One arginine, set on a helix of a DUF3800 domain-containing protein, is ringed by side chains and backbone from a nanobody. That protein, possibly a single domain of it, is our target. Nothing here has been tested at the bench: the structures and all effects on binding are predictions.

Target: MEQPKLMDFHRFLDEAGDTTFYGKGKRNIIGSNGVSNVFILGMVKIKDPLDEVRDKINSLQNKITNDEFYHVPSVVKKIKKTGYYLHATDDIGEIRKEMFDLMKTINCSFEAVVGRKNIERYETKHKGKEEYFYADLLSHLLKNKLTKHQKLVLHISERGKSTKNHNLELAFLKAKQRFSRVKGNTEVKTNVVFNVNYPTKDPLLNLADYYCWSVQRVFEKGEMRFYNFLRDQISLVVDLYDTENYGDWMNYYDNKKNPLTSKNKISPPKH

Starting nanobody: EVQLVESGGGVVQPGGSLRLSCVASRIIFGIDDMAWYRQTPGNQRDWLATIIGPRDTDYADSVKGRFTVSRDNAKNTVYLQMNSLRPEDTALYYCRDADEDYWGQGTLVTVSS

Residues are numbered sequentially along each chain, not by an antibody scheme. The arginine is the target's R181, and around it sit the binder's Y37, R96, A98 and D101. Each trial alters the baseline, meaning the best design so far.

## Trial 1: I31L+I52F

In the binder's CDR1, I31 rests against the target's L240 and Y246. I52, in CDR2, only grazes target residues K143, N144, V182 and K183.

The variant ranks lower and is set aside. The model cannot place it on the target with confidence, so there are no new contacts to read. Phenylalanine may be too bulky at 52, but either substitution could be responsible.

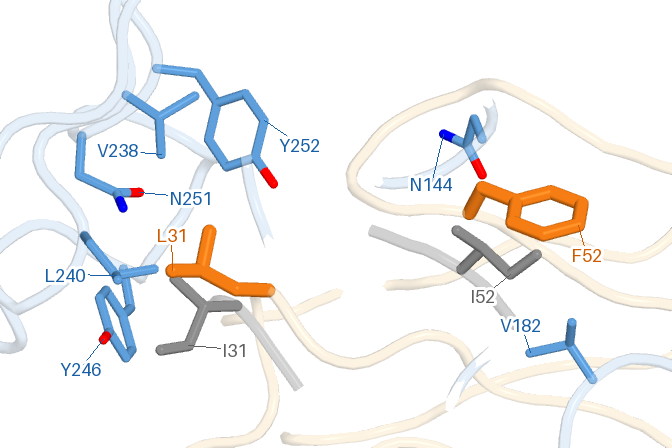
I31L+I52F near target residues including V182, L240 and Y246, with old side chains in gray, new ones in orange and the target's residues in blue. Each close-up shows one of several predicted models, with close polar atoms joined by dashes; the text goes by what most predictions agree on, which may be fewer bonds.

## Trial 2: G30V+R96Y

The binder's G30, in CDR1, lies at the fringe of the target's Y246 and W249. R96, in CDR3, leans on the target's R181 despite their shared positive charge.

Together, these substitutions are predicted to be damaging, and no reliable binding geometry emerges. Valine could restrict a loop that needs glycine's freedom, or tyrosine could be a poor stand-in for arginine. The starting design remains the baseline.

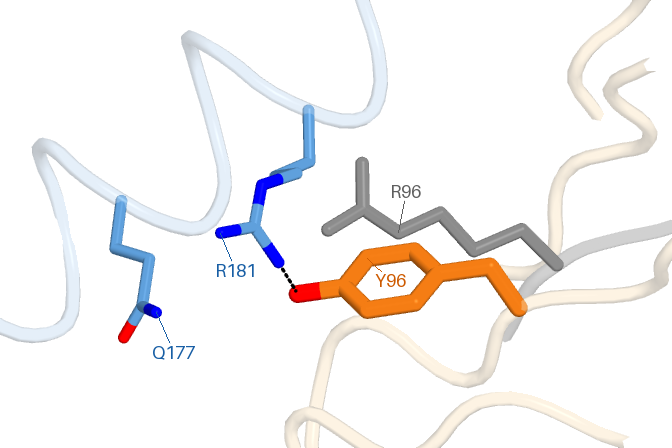
R96Y beside the target's Q177 and R181.

## Trial 3: I31L+T50N

Binder I31, which contacts the target's L240 and Y246, again becomes leucine. Its partner this time is in CDR2, where T50 touches the target's V182 and hydrogen-bonds to its backbone.

The modelled interface improves, making this the new baseline. L31 keeps the old contacts and also reaches the target's W249 and Y252, perhaps because leucine branches farther from the backbone. N50 preserves threonine's interactions, while binder A35 and A98 settle against V182. Credit cannot be divided from this pair, though it casts suspicion on I52F in trial 1.

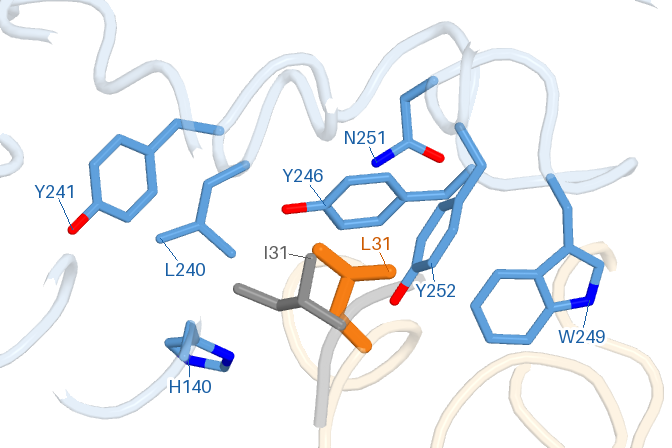
I31L among target residues including L240, Y246, W249 and Y252.

## Trial 4: L31M+R96W

The binder's L31 now sits among the target's L240, Y246, W249 and Y252, while binder R96 lies against target R181.

This combination ranks much lower, and its position on the target is uncertain. Methionine is more flexible than leucine, and tryptophan replaces a slender charged chain with a broad ring. Either could upset the fit, and neither is kept.

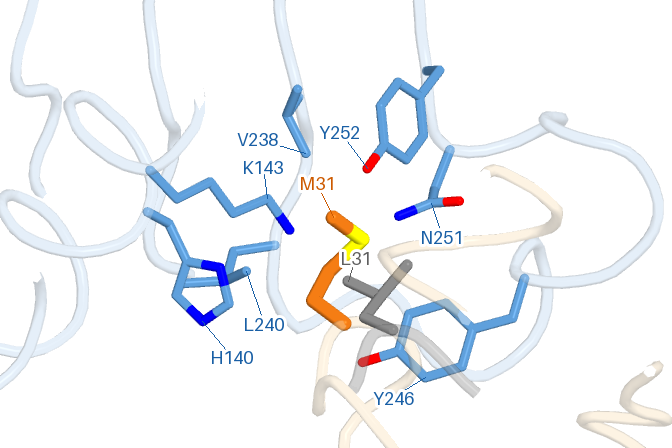
L31M with nearby target residues, including L240, Y246 and Y252.

## Trial 5: R96G

Here binder R96 changes alone. Glycine removes both the side chain touching the target's R181 and any repulsion between the two.

The modelled interface deteriorates sharply, leaving no trustworthy docked structure and the baseline unchanged. Arginine apparently supplies something worth more than the charge penalty. Arginines can stack their flat ends together, and nearby acidic residues can offset the repulsion.

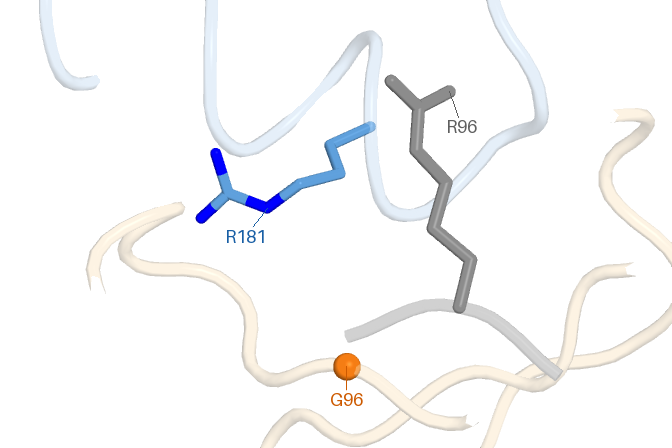
R96G next to the target's R181.

## Trial 6: D56H

D56, in the binder's CDR2, makes only glancing contact with the target's N144. Histidine trades its negative charge for a mostly neutral ring.

The substitution is predicted to be tolerated, with no clear gain, so it is not adopted. H56 finds no lasting partner on the target, suggesting that this position contributes little.

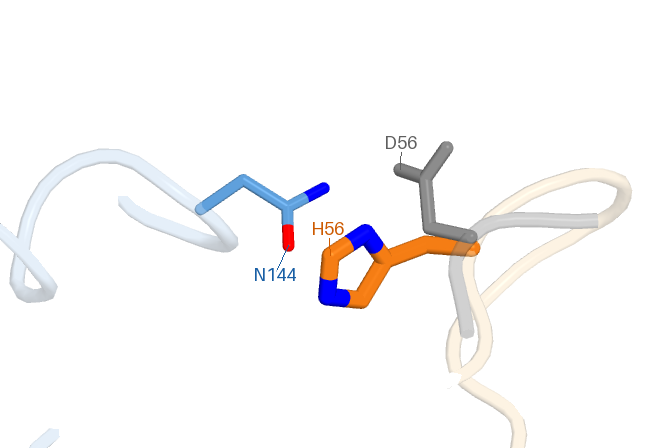
D56H near the target's N144.

## Trial 7: M34W

The binder's M34, in CDR1, hardly meets the target, just brushing V182. Tryptophan is considerably larger and stiffer.

The design ranks higher, and W34 joins the baseline. Its contact with V182 is as marginal as before, so the interface offers no explanation. This position usually faces into an antibody domain's core, where a larger side chain might brace CDR1.

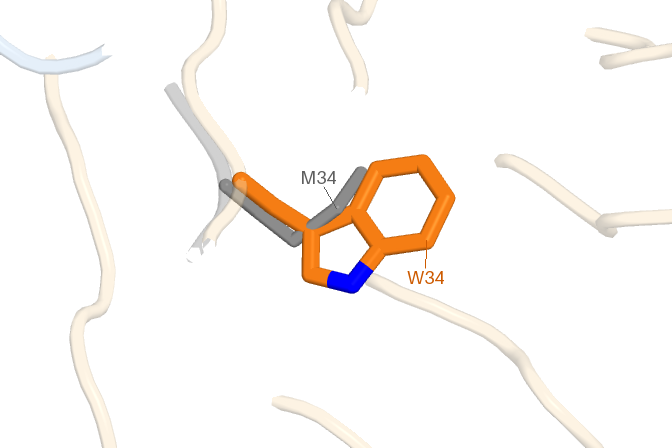
M34W, with no target residue near enough to be drawn.

## Trial 8: N50T

Binder N50 touches the target's V182 and hydrogen-bonds to its backbone. This substitution restores the original threonine while keeping L31 and W34.

The reversion is predicted to be highly damaging, so asparagine stays. T50 makes the same kinds of contact, which leaves the gap unexplained, although asparagine's longer reach may allow better geometry. In this background at least, the choice at 50 matters in its own right.

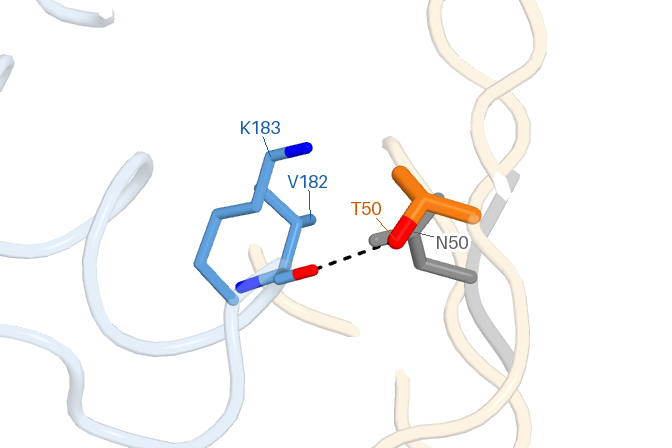
N50T alongside the target's V182 and K183.

## Trial 9: A35Q+R96Y

A35, in the binder's CDR1, presents a methyl group to the target's V182. It becomes glutamine, while binder R96, the neighbor of target R181, becomes tyrosine.

The pair ranks far below the baseline and is dropped. No dependable complex is predicted. Glutamine may crowd V182, but losing R96 was already costly by itself, so A35Q cannot be judged separately.

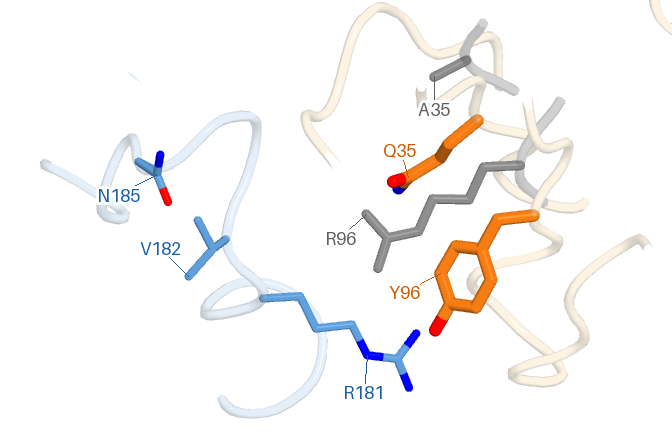
A35Q+R96Y around the target's R181, V182 and N185.

## Trial 10: A98P

In CDR3, binder A98 nestles against the target's R178, R181 and V182, and its backbone hydrogen-bonds to R181. Proline locks that backbone into a ring.

The modelled interface deteriorates badly, and alanine is retained. P98 keeps the hydrogen bond and the contacts with R178 and V182, but no longer fits against R181. Binder L31 loses the target's Y246 and W249, and binder N73 loses W249 too. New contacts form, from binder F29 to target T124 and from binder D32 to target K143 and Y252, yet do not compensate. The ring may shift how the whole nanobody sits.

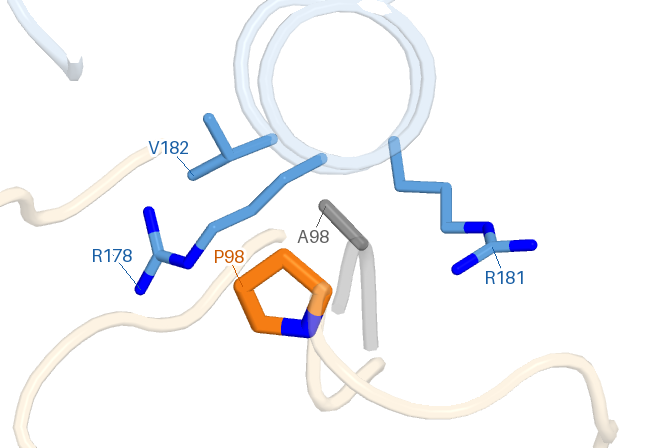
A98P against the target's R178, R181 and V182.

## Trial 11: I28E

The binder's I28, in CDR1, only skims the target's K125. Glutamate puts a negative charge near that lysine.

The ranking is essentially unchanged, and I28 remains. E28 forms no salt bridge, instead lying loosely near the target's T243 and Y246. Binder D33 gains contact with target V182, while binder N50 touches target K183 but loses its hydrogen bond to V182. These shifts may simply cancel.

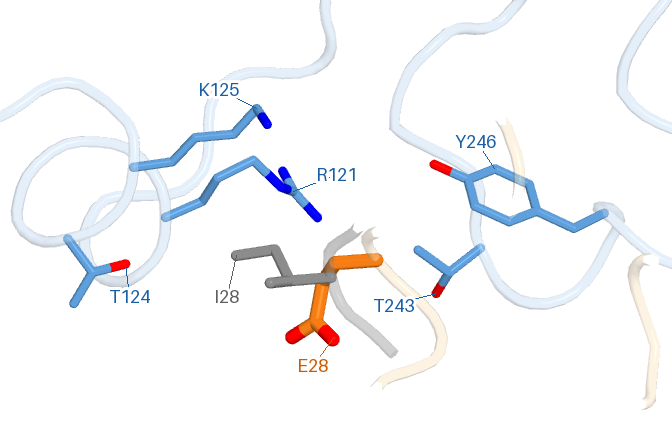
I28E with the target's R121, T124, K125, T243 and Y246.

## Trial 12: E100Q

E100, in the binder's CDR3, forms a salt bridge with the target's K125. Glutamine keeps its shape but removes the charge.

This is predicted to be advantageous, and Q100 is carried forward. It has little contact with K125, but CDR1 engages nearby: binder I28 meets the target's E120 and makes a backbone hydrogen bond to R121, while binder F29 rests on target T124. Giving up an exposed salt bridge may let this helix and CDR1 fit together more closely.

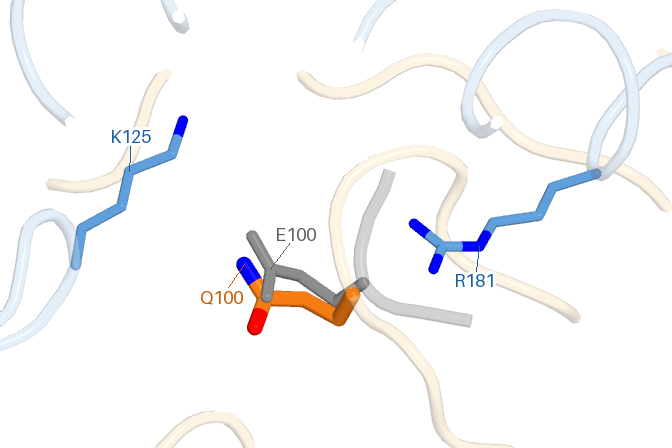
E100Q with the target's K125 and R181.

## Trial 13: R96Q

In the current baseline, binder R96 lies against the target's R181 and also hydrogen-bonds to N185. Glutamine offers a shorter, neutral, polar alternative.

The variant falls far down the ranking and is discarded. Q96 still touches R181, but the bond to N185 disappears, as does one from the backbone of binder G30 to target Y246. Since glycine and the aromatic-containing variants also fared poorly, this position probably needs arginine's particular combination of length, charge and hydrogen bonding.

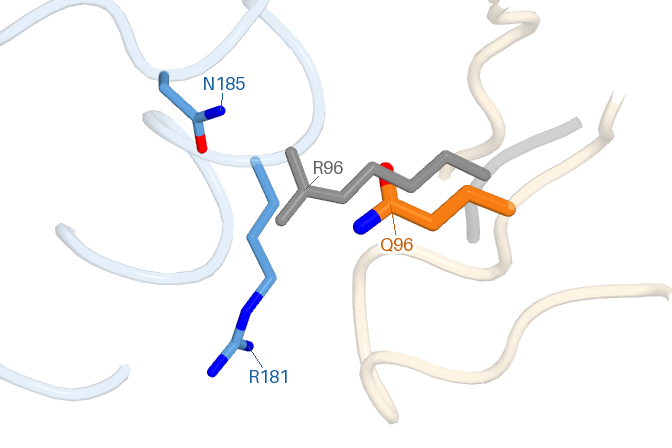
R96Q beside the target's R181 and N185.

## Trial 14: D101A

The binder's D101, in CDR3, sits against the target's R181 and forms a salt bridge with it. Alanine can make no such bridge.

Even so, the modelled interface improves, and A101 enters the baseline. It scarcely reaches R181, and CDR1 rearranges. Binder I27 gains the target's T243, and binder D32 gives up a salt bridge to target K125 while touching and hydrogen-bonding to Y252. Binder L31 loses target Y246 and W249. The bridge to R181 may have held the nanobody at a less favorable angle, though these mixed changes do not settle the cause.

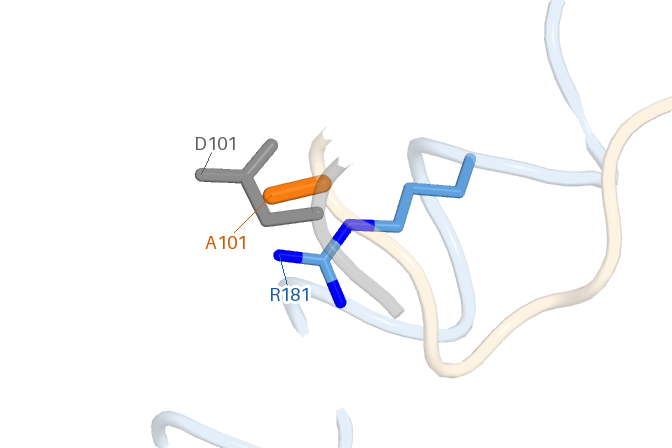
D101A near the target's R181.

## Trial 15: A35F

Binder A35 still contacts the target's V182. Phenylalanine keeps the position hydrophobic while greatly enlarging it.

The prediction is severe damage, with no convincing placement on the target, so A35 stays. Most likely V182 already fills the available space. That reading also fits the variant containing A35Q.

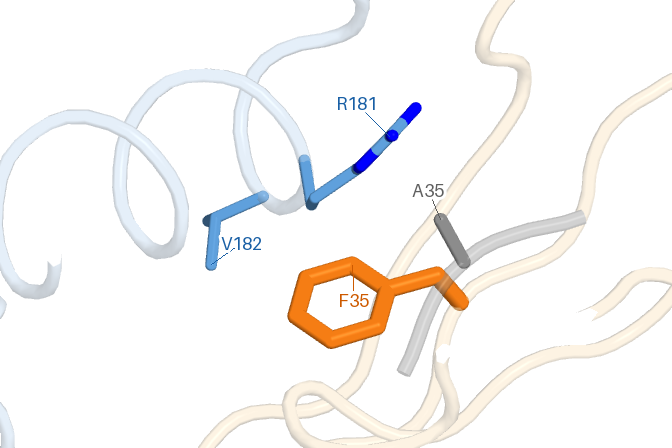
A35F by the target's R181 and V182.

## Trial 16: A98D

Binder A98 touches the target's R178 and V182, with its backbone hydrogen-bonded to R181. Aspartate brings a negative charge close to both arginines.

The design ranks much lower and is not kept. The model finds no secure way to dock it. Burying a carboxylate against V182 may cost more than the arginines repay. Taken with the proline result, this suggests a tight spot suited to a small side chain on an ordinary backbone.

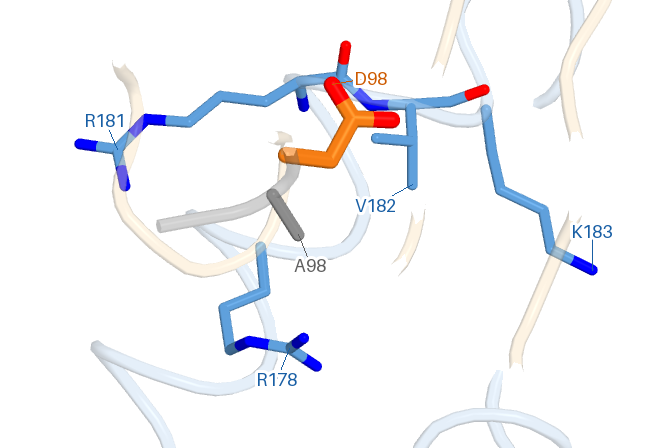
A98D, with the variant overlaid on the earlier design's pose, among the target's R178, R181, V182 and K183.

## Trial 17: F29W

F29, in the binder's CDR1, lies across the target's T124 and K125 and makes a backbone hydrogen bond to K125. Tryptophan extends the aromatic surface.

The two designs rank about equally, and the baseline keeps F29. W29 adds the target's R121 but lacks the backbone bond. Elsewhere, binder I51 gains target W249, binder D58 forms a salt bridge with target K183, and binder D99 closes on target R178. Against that, binder I27 loses target Y246 and binder N50 loses its bond to target V182. The gains and losses appear to balance.

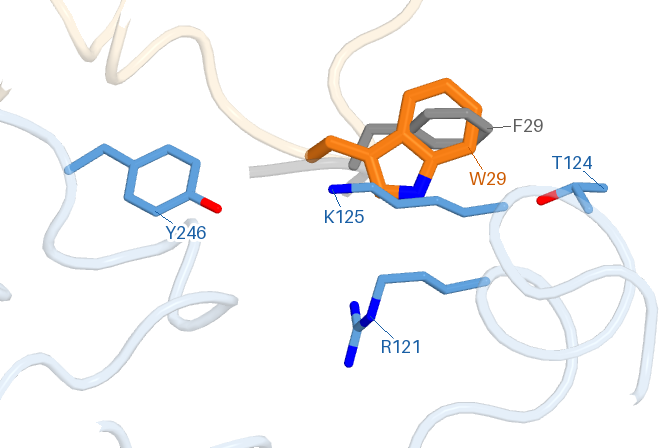
F29W with the target's R121, T124, K125 and Y246.

## What this target wants

The best design carries I31L+M34W+T50N+E100Q+D101A. It ranks far above the start, and its interface is predicted with confidence.

Final nanobody: EVQLVESGGGVVQPGGSLRLSCVASRIIFGLDDWAWYRQTPGNQRDWLANIIGPRDTDYADSVKGRFTVSRDNAKNTVYLQMNSLRPEDTALYYCRDADQAYWGQGTLVTVSS

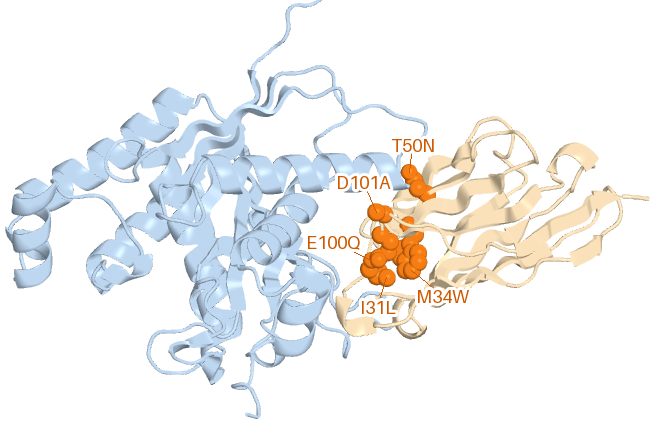
The whole final complex, with the target in pale blue, the binder in pale orange and side chains that differ from the start as orange spheres.

The predictions favor a close fit around the target's R181 and V182. On the binder, that means alanine at 35 and 98, arginine at 96 and asparagine at 50, with Y37, W47 and N50 hydrogen-bonding to the target's backbone. Tryptophan is preferred at 34, possibly for internal support.

Around that center, the models place binder acids D32, D33 and D99 against the target's basic K125, K143 and R178, while binder R26 pairs with target E120. Binder I28 and F29 cover the helix from target E120 to K125, and binder I27, P54, R71 and N73 meet the loop bearing target Y246, W249 and Y252. Binder L31 is retained, but its own contribution is unresolved.

The predictions argue against bulk at binder position 35, proline or aspartate at 98, and replacing R96 merely to relieve repulsion. They also caution against valuing every salt bridge: neutral residues do better at 100 and 101, and an added acid at 28 brings no gain.